The target is a DUF6894 domain-containing protein from Bradyrhizobium: MVKFFFDLHEGGNVLRDEDGLDLPDGRRAEVKAWHTACDVAKDSAGHGDATVKVLVRDERAAVLTVELNARVSWKD

The starting binder is a nanobody (VHH) of 121 residues: QVQLVESGGGVVQPGRSLRLSCAASGFTSFLYAMGWYRQAPGKQRELVARIGVFSSYTNYADSVKGRFTISRDNSKNTMYLQMNSLKPEDTAVYYCAAKEFLIISDDFNYWGQGTQVTVSS

This is the structural model for those sequences.
């Protein structure tokens, strides 16, 4: 088990995860970050374009980042 | 366990205002999203307003848009609903709801016990 931390970046704001989660490895952390980013992105529905980034850290360093981008284009 | 406690309900005349509060405690991470739902007698529970952790995304039911304002104070772990220009149709039990970060779900995970709002002439 490794403790991973999931920092949320959205609209220039950052919320640092100080508690973390124990997960078996970095692959499990990637899946968690992916699902979390999707879950957060759903809340931006109806507000136009969105960018959601989840930075995954362990106790030593950054491990990976998941970034989701959504673009809304209205047709004239 | 996450606990949500609503307050601020009451009986008021049409056109008046009320401010609901929802105090949150017992979470292990942060509350990524919070919202207010209401249920009138004999009706289904409906979303009134929703707010994200950065307050950058809010959503309102069409019936309350322009009259109600959702806000949150993360330093107090408290969410508010300012209800202006109240109508008899706003009479309901109002519930606080919240979603904890890193809990994957399609909907809110935690619910308060509700506070009664009655608008009558």
């Amino acid at each position: 088990m490794v403790k991973f931390f999931f920092d949320l970046h959205e609209g220039g704001n950052v919320l640092r995860d100080e508690d973390g989660l124990d997960l078996p490895d970095g692959r499990r952390a990637e899946v968690k970050a992916w699902h979390t980013a999707c879950d957060v992105a759903k809340d931006s529905a109806g507000h136009g374009d969105a960018t959601v980034k989840v930075l995954v850290r362990d106790e030593r360093a950054a491990v990976l980042t998941v970034e989701l981008n959504a673009r809304v284009s209205w047709k004239d | 366990q996450v606990q949500l406690v609503e307050s601020g309900g009451g009986v008021v005349q049409p056109g008046r205002s009320l401010r609901l509060s929802c105090a949150a405690s017992g979470f292990t991470s942060f509350l990524y999203a919070m919202g207010w739902y209401r249920q009138a007698p004999g009706k289904q529970r409906e979303l009134v307003a929703r707010i994200g952790v950065f307050s950058s995304y809010t959503n309102y039911a069409d019936s309350v848009k322009g009259r109600f304002t959702i806000s949150r104070d993360n330093s107090k772990n408290t969410m508010y609903l300012q209800m202006n220009s109240l109508k008899p149709e706003d009479t309901a039990v109002y519930y606080c709801a919240a979603k904890e970060f890193l809990i994957i779900s399609d909907d809110f995970n935690y619910w308060g016990q509700g506070t009664q709002v009655t608008v009558s002439s």

The site has two kinds of surface. The target's strands offer the hydrophobic side chains F6, L8, L15 and L21, beside a loop carrying D17 and D19. A target helix adds T36, V40 and the charged D39, K42 and D43. At the outset, binder F30, F54, F101 and L102 cover the hydrophobic part, while binder Y32, R50, K99 and D106 meet the charges.

Residues are numbered sequentially along each chain, with no antibody scheme. Every structure and outcome here is a computed prediction, untested by experiment. Each round makes a swap in the parent sequence, meaning the best binder so far, and is compared with it.

Round 1. Is predicted binding to the target preserved, improved, or reduced following F30T in CDR1?

Result: Preserved. Binder F30 rests against target L15, whereas the smaller threonine lies against target D17. Binder F101 picks up L15 and binder S29 gains a hydrogen bond to target D19, but CDR2 gives up contacts with target L8, E10 and H47. The gains and losses may cancel, and the parent sequence stays as it is.

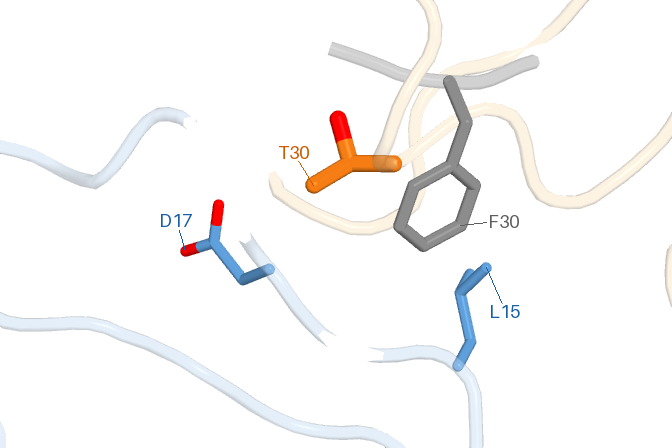
F30T near target L15 and D17, with the old side chain in gray, the new one in orange and the target's residues in blue. In every panel, a dashed line is a polar contact in that particular model; the discussion ignores those that don't recur across predictions.

Round 2. If the Y57R swap were made in CDR2, would the binder be expected to lose grip on the target?

Result: No, its modelled grip stays about the same. The tyrosine lies against target E10, S44 and H47. Arginine still reaches S44 and H47, adding a hydrogen bond to S44 and a salt bridge with E10. Charged groups must shed water to pair, which may offset what the new bonds offer. Y57 stays.

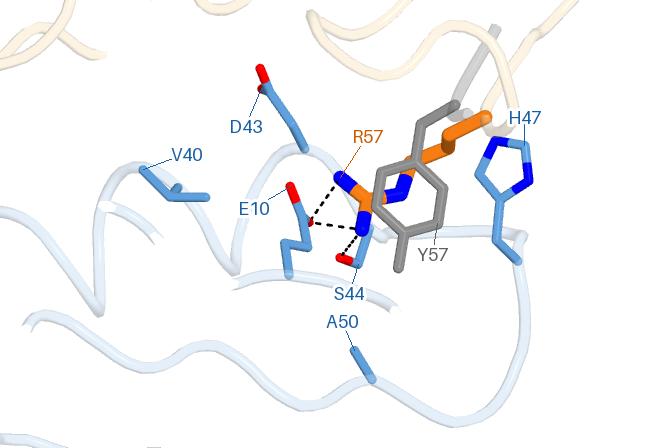
Y57R among target residues including E10, D43, S44 and H47.

Round 3. Does S29F, in CDR1, help or hurt predicted binding?

Result: It hurts. The serine only grazes target D19. The variant cannot be placed on the target reliably, so there are no new contacts to explain the loss, though a bulky nonpolar ring seems a poor neighbour for an acidic loop. The swap is dropped.

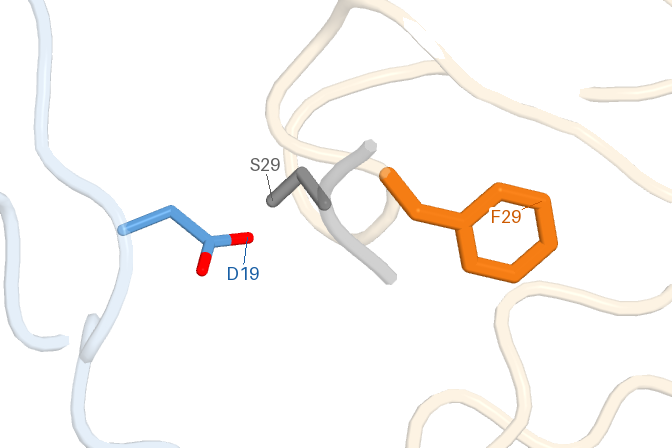
S29F beside target D19.

Round 4. With F54V in CDR2, is the binder predicted to hold the target more tightly than the parent sequence does?

Result: No, predicted binding is weaker. The phenylalanine spreads across target L8, E10, N13, V14 and L15. Valine is also hydrophobic, but perhaps too short to cover that stretch of strand. The variant's placement is too uncertain to confirm this, and F54 is retained.

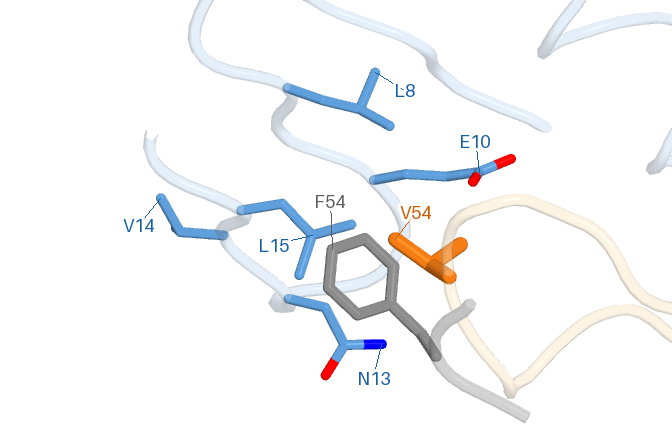
F54V with target L8, E10, N13, V14 and L15.

Round 5. How does predicted affinity change with Y32R in CDR1?

Result: Predicted affinity rises. The tyrosine touches target V40 and D43, and hydrogen bonds to D43 and to the backbone of D39 and V40. Arginine keeps the bond to the D39 backbone, lies along that residue, and forms salt bridges with both D39 and D43. These aspartates sit about a helical turn apart, so a long, positive side chain plausibly suits the pair.

The neighbours adjust too. Binder K99 loses its salt bridge with D39, binder R50 trades its bridge with D43 for a bond to that residue's backbone, and binder A33 and I104 settle against D43 and D39 respectively. Y32R joins the parent sequence.

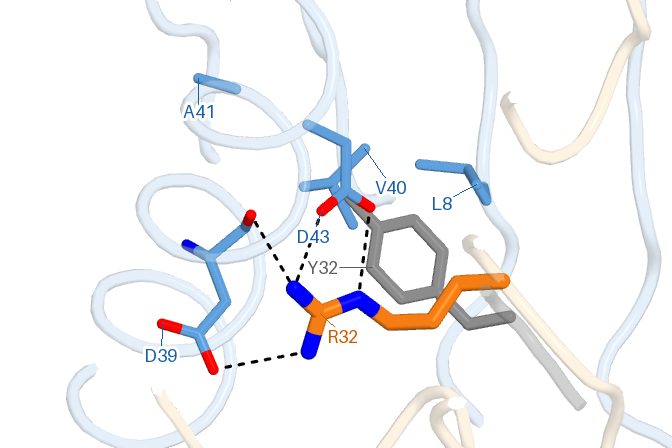
Y32R with target residues including D39, V40 and D43.

Round 6. Following S55G in CDR2, is modelled binding preserved, improved, or reduced?

Result: Improved. Neither the serine nor the glycine makes lasting contact with the target, so the contacts do not explain the gain. Glycine allows backbone angles that other residues disfavor, and might ease the loop beside binder F54. S55G is carried forward with Y32R.

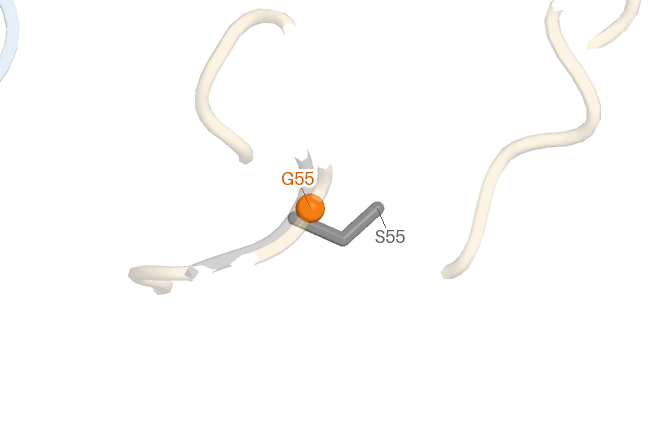
S55G, with no target residue near enough to be drawn.

Round 7. Would a variant carrying T28N in CDR1 lose grip on the target?

Result: No, its predicted grip tightens. The threonine just brushes target D19, while asparagine hydrogen bonds to the backbone of target G20. Its amide reaches farther than the threonine hydroxyl, which may help fasten CDR1 to this target loop. The parent sequence now carries T28N/Y32R/S55G.

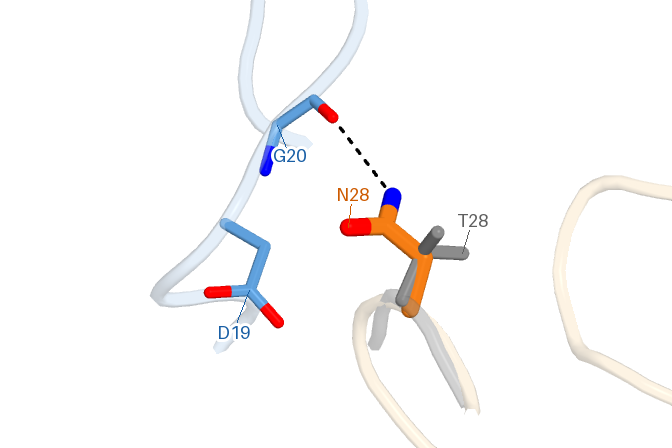
T28N beside target D19 and G20.

Round 8. In CDR3, does F101G help or hurt?

Result: It hurts predicted binding. The ring sits against target F6, L8, T36 and V40, spanning strand and helix. Glycine retains only a faint touch on T36. Removing the side chain probably leaves a hollow over this largely nonpolar surface, and it may also loosen the loop. F101 stays.

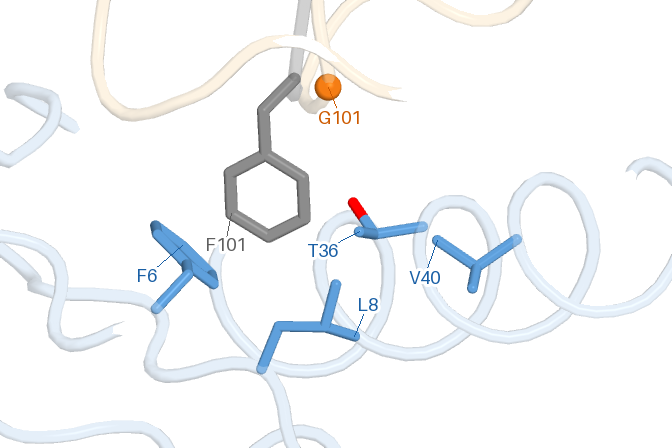
F101G with target F6, L8, T36 and V40.

Round 9. Does the variant with I104K in CDR3 bind more tightly than the parent sequence?

Result: No, computed binding is essentially unchanged. The isoleucine leans on target H35 and D39. Lysine hardly reaches D39 and forms no salt bridge, and D39 also loses its bridge with binder R32 and its bond to the backbone of binder S105. The contacts do not show why these losses cost so little, but they do show that a nearby opposite charge is no guarantee of pairing. The swap is not kept.

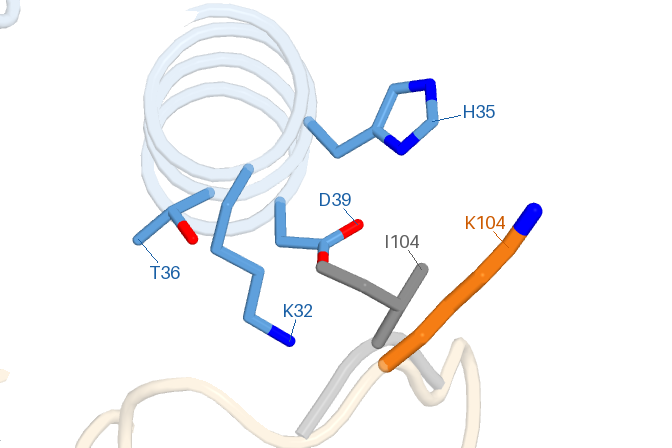
I104K with target K32, H35, T36 and D39.

Round 10. What happens to predicted affinity when S29F is made in CDR1 of the current parent sequence?

Result: Predicted affinity falls sharply. By now the serine hydrogen bonds to target D17 and makes a backbone hydrogen bond with target D19. Phenylalanine finds no stable contact, and the bond from binder N28 to target G20 disappears as well. The serine has more to lose than in round 3, which may explain the steeper fall. S29 remains.

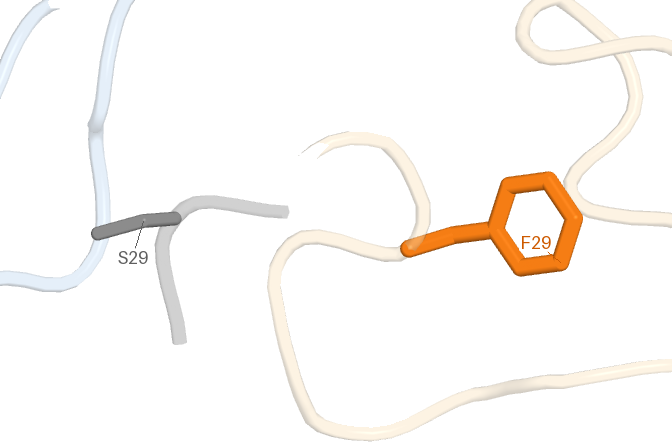
S29F, with the old binder laid onto the new pose and no target residue close enough to be drawn.

Round 11. Is predicted binding preserved, improved, or reduced by A33H in CDR1?

Result: Greatly reduced. Both alanine and histidine touch target D43, and the variant even relieves a close approach of like charges between binder D106 and target D39. The contacts therefore do not account for the result. One possibility is that a position suited to a methyl group cannot take a ring without strain. A33 is kept.

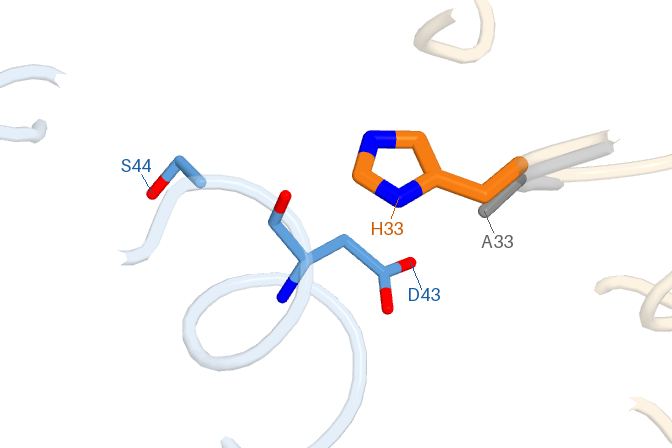
A33H beside target D43 and S44.

Round 12. If F54Y were made in CDR2, would the binder lose grip on the target?

Result: Yes, its modelled grip loosens a great deal. Tyrosine still lies against target E10, N13 and L15, and adds hydrogen bonds to the backbone of L8 and L15. However, it loses the phenylalanine's packing against L8 and V14. Accommodating the hydroxyl may shift the ring off its hydrophobic seat, at a cost the new bonds do not repay. The parent sequence is unchanged.

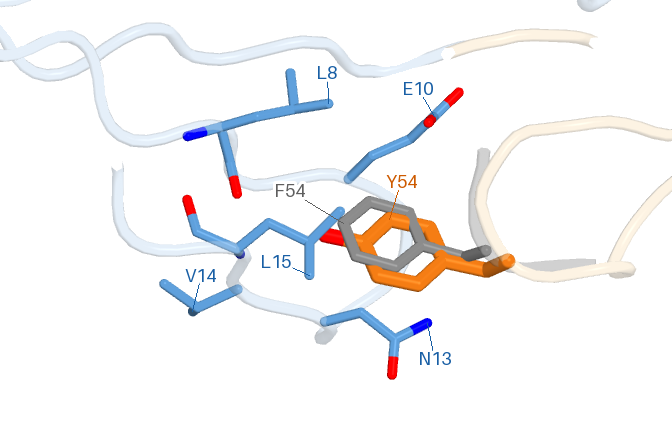
F54Y with target L8, E10, N13, V14 and L15.

Round 13. Does V53G, also in CDR2, help or hurt?

Result: It hurts predicted binding badly. The valine touches target L8, while glycine has no lasting contact. In CDR1, binder N28 and S29 also lose their hydrogen bonds to target G20, D17 and D19. This suggests that the valine both covers L8 and helps hold the neighbouring loop in position. V53 stays.

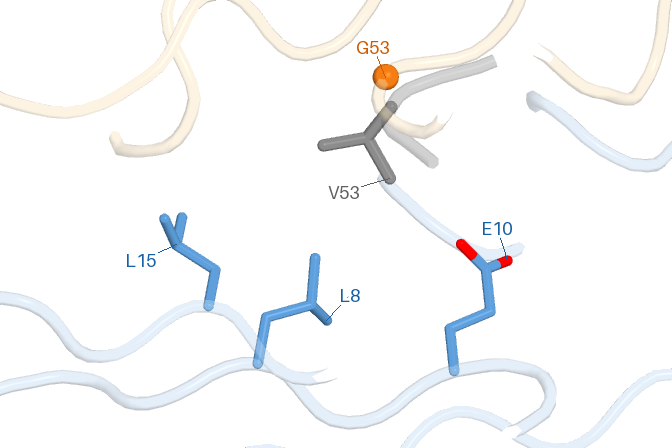
V53G with target L8, E10 and L15.

Round 14. Is the variant with F30E in CDR1 expected to bind more tightly than the parent sequence?

Result: No, predicted binding is far weaker. In this parent sequence the ring contacts both target L8 and L15, and glutamate keeps only L15. Binder R50 regains its salt bridge with target D43, but binder N28 and S29 lose their bonds to target G20 and D17. A negative charge probably sits poorly on leucines, especially with the target's acidic loop nearby. The swap is discarded.

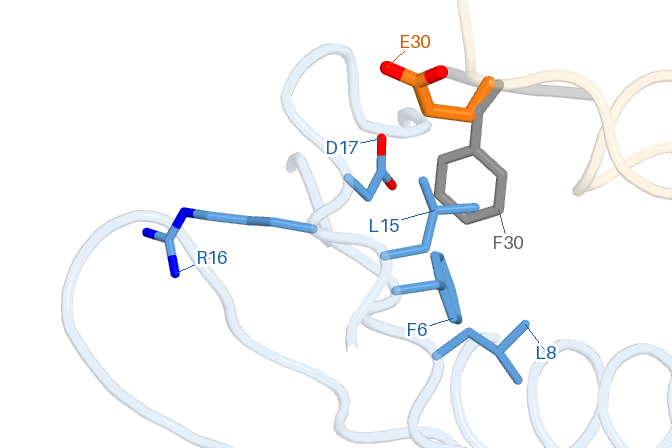
F30E with target F6, L8, L15, R16 and D17.

Round 15. How does predicted affinity respond to F30I at the same position?

Result: Predicted affinity drops steeply. Isoleucine keeps target L15 but misses L8. Hydrogen bonds from binder N28, S29 and R32 to target G20, D17 and D39, respectively, are lost too. Hydrophobicity alone seems insufficient, and the ring's reach and shape may matter. F30T was tolerated in round 1, but in a design where F30 did not yet touch L8 and CDR1 lacked its bonds to G20 and D17. F30 is retained.

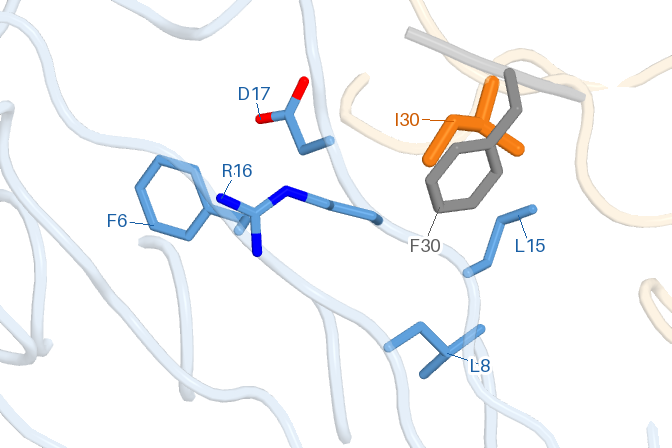
F30I with target F6, L8, L15, R16 and D17.

Round 16. Following F54N in CDR2, is computed binding preserved, improved, or reduced?

Result: Reduced. Asparagine hydrogen bonds to the side chain and backbone of target E10 and still touches N13 and L15, but it leaves L8 and V14. New contacts from binder V53 and S56 to E10, and from binder Y57 to the backbone of target D43, do not make up the difference. Together with the valine and tyrosine variants, this points to a need for a side chain that is both large and fully nonpolar. F54 stays.

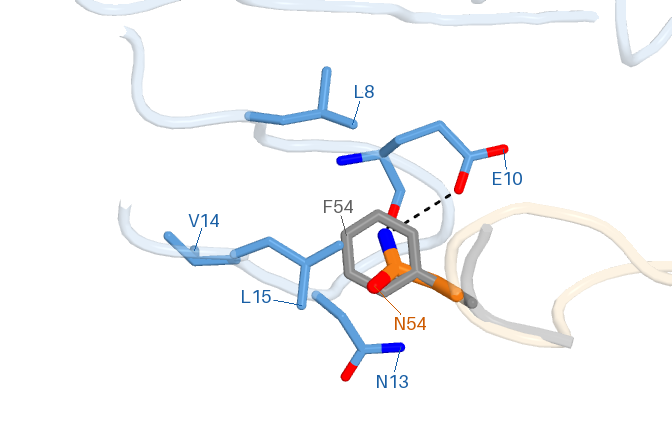
F54N with target L8, E10, N13, V14 and L15.

The best design overall carries T28N/Y32R/S55G: QVQLVESGGGVVQPGRSLRLSCAASGFNSFLRAMGWYRQAPGKQRELVARIGVFGSYTNYADSVKGRFTISRDNSKNTMYLQMNSLKPEDTAVYYCAAKEFLIISDDFNYWGQGTQVTVSS

It is predicted to bind far better than the starting nanobody, with moderate confidence in the modelled interface.

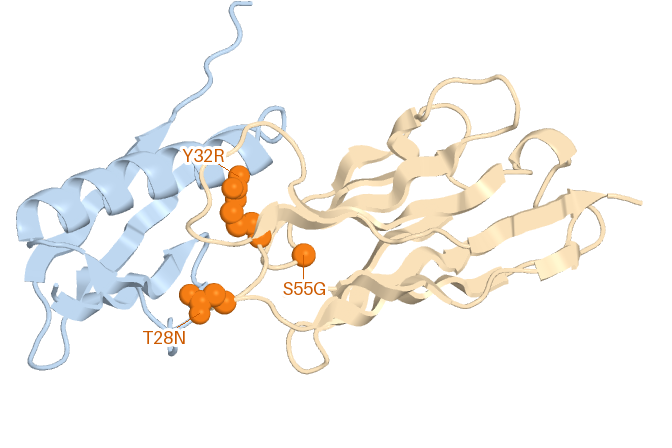
The whole final complex, with the target in pale blue, the binder in pale orange and the T28N/Y32R/S55G positions as orange spheres.

The predictions favor a binder that covers the target's hydrophobic patch with well-fitted nonpolar side chains. Binder F30, V53 and F54 gather around target L8, with both rings also reaching L15, while binder F101 and L102 cover target F6 and T36. Around that core, they favor arginine at binder position 32 to pair with target D39 and D43, and the small polar N28 and S29 to hydrogen bond with the target loop at D17, D19 and G20. They also prefer a small residue at binder position 33 and glycine at 55, for reasons the contacts leave open. Binder positions 57 and 104 are more forgiving, accepting arginine and lysine respectively without predicted gain or loss.

The changes to avoid, on these predictions, are adding bulk at binder position 29 or 33, stripping the side chain from 53 or 101, and replacing the phenylalanine at 54 or, once CDR1 is bonded to the target loop, at 30. At position 54 in particular, extra hydrogen bonds appear to be a poor trade for hydrophobic fit.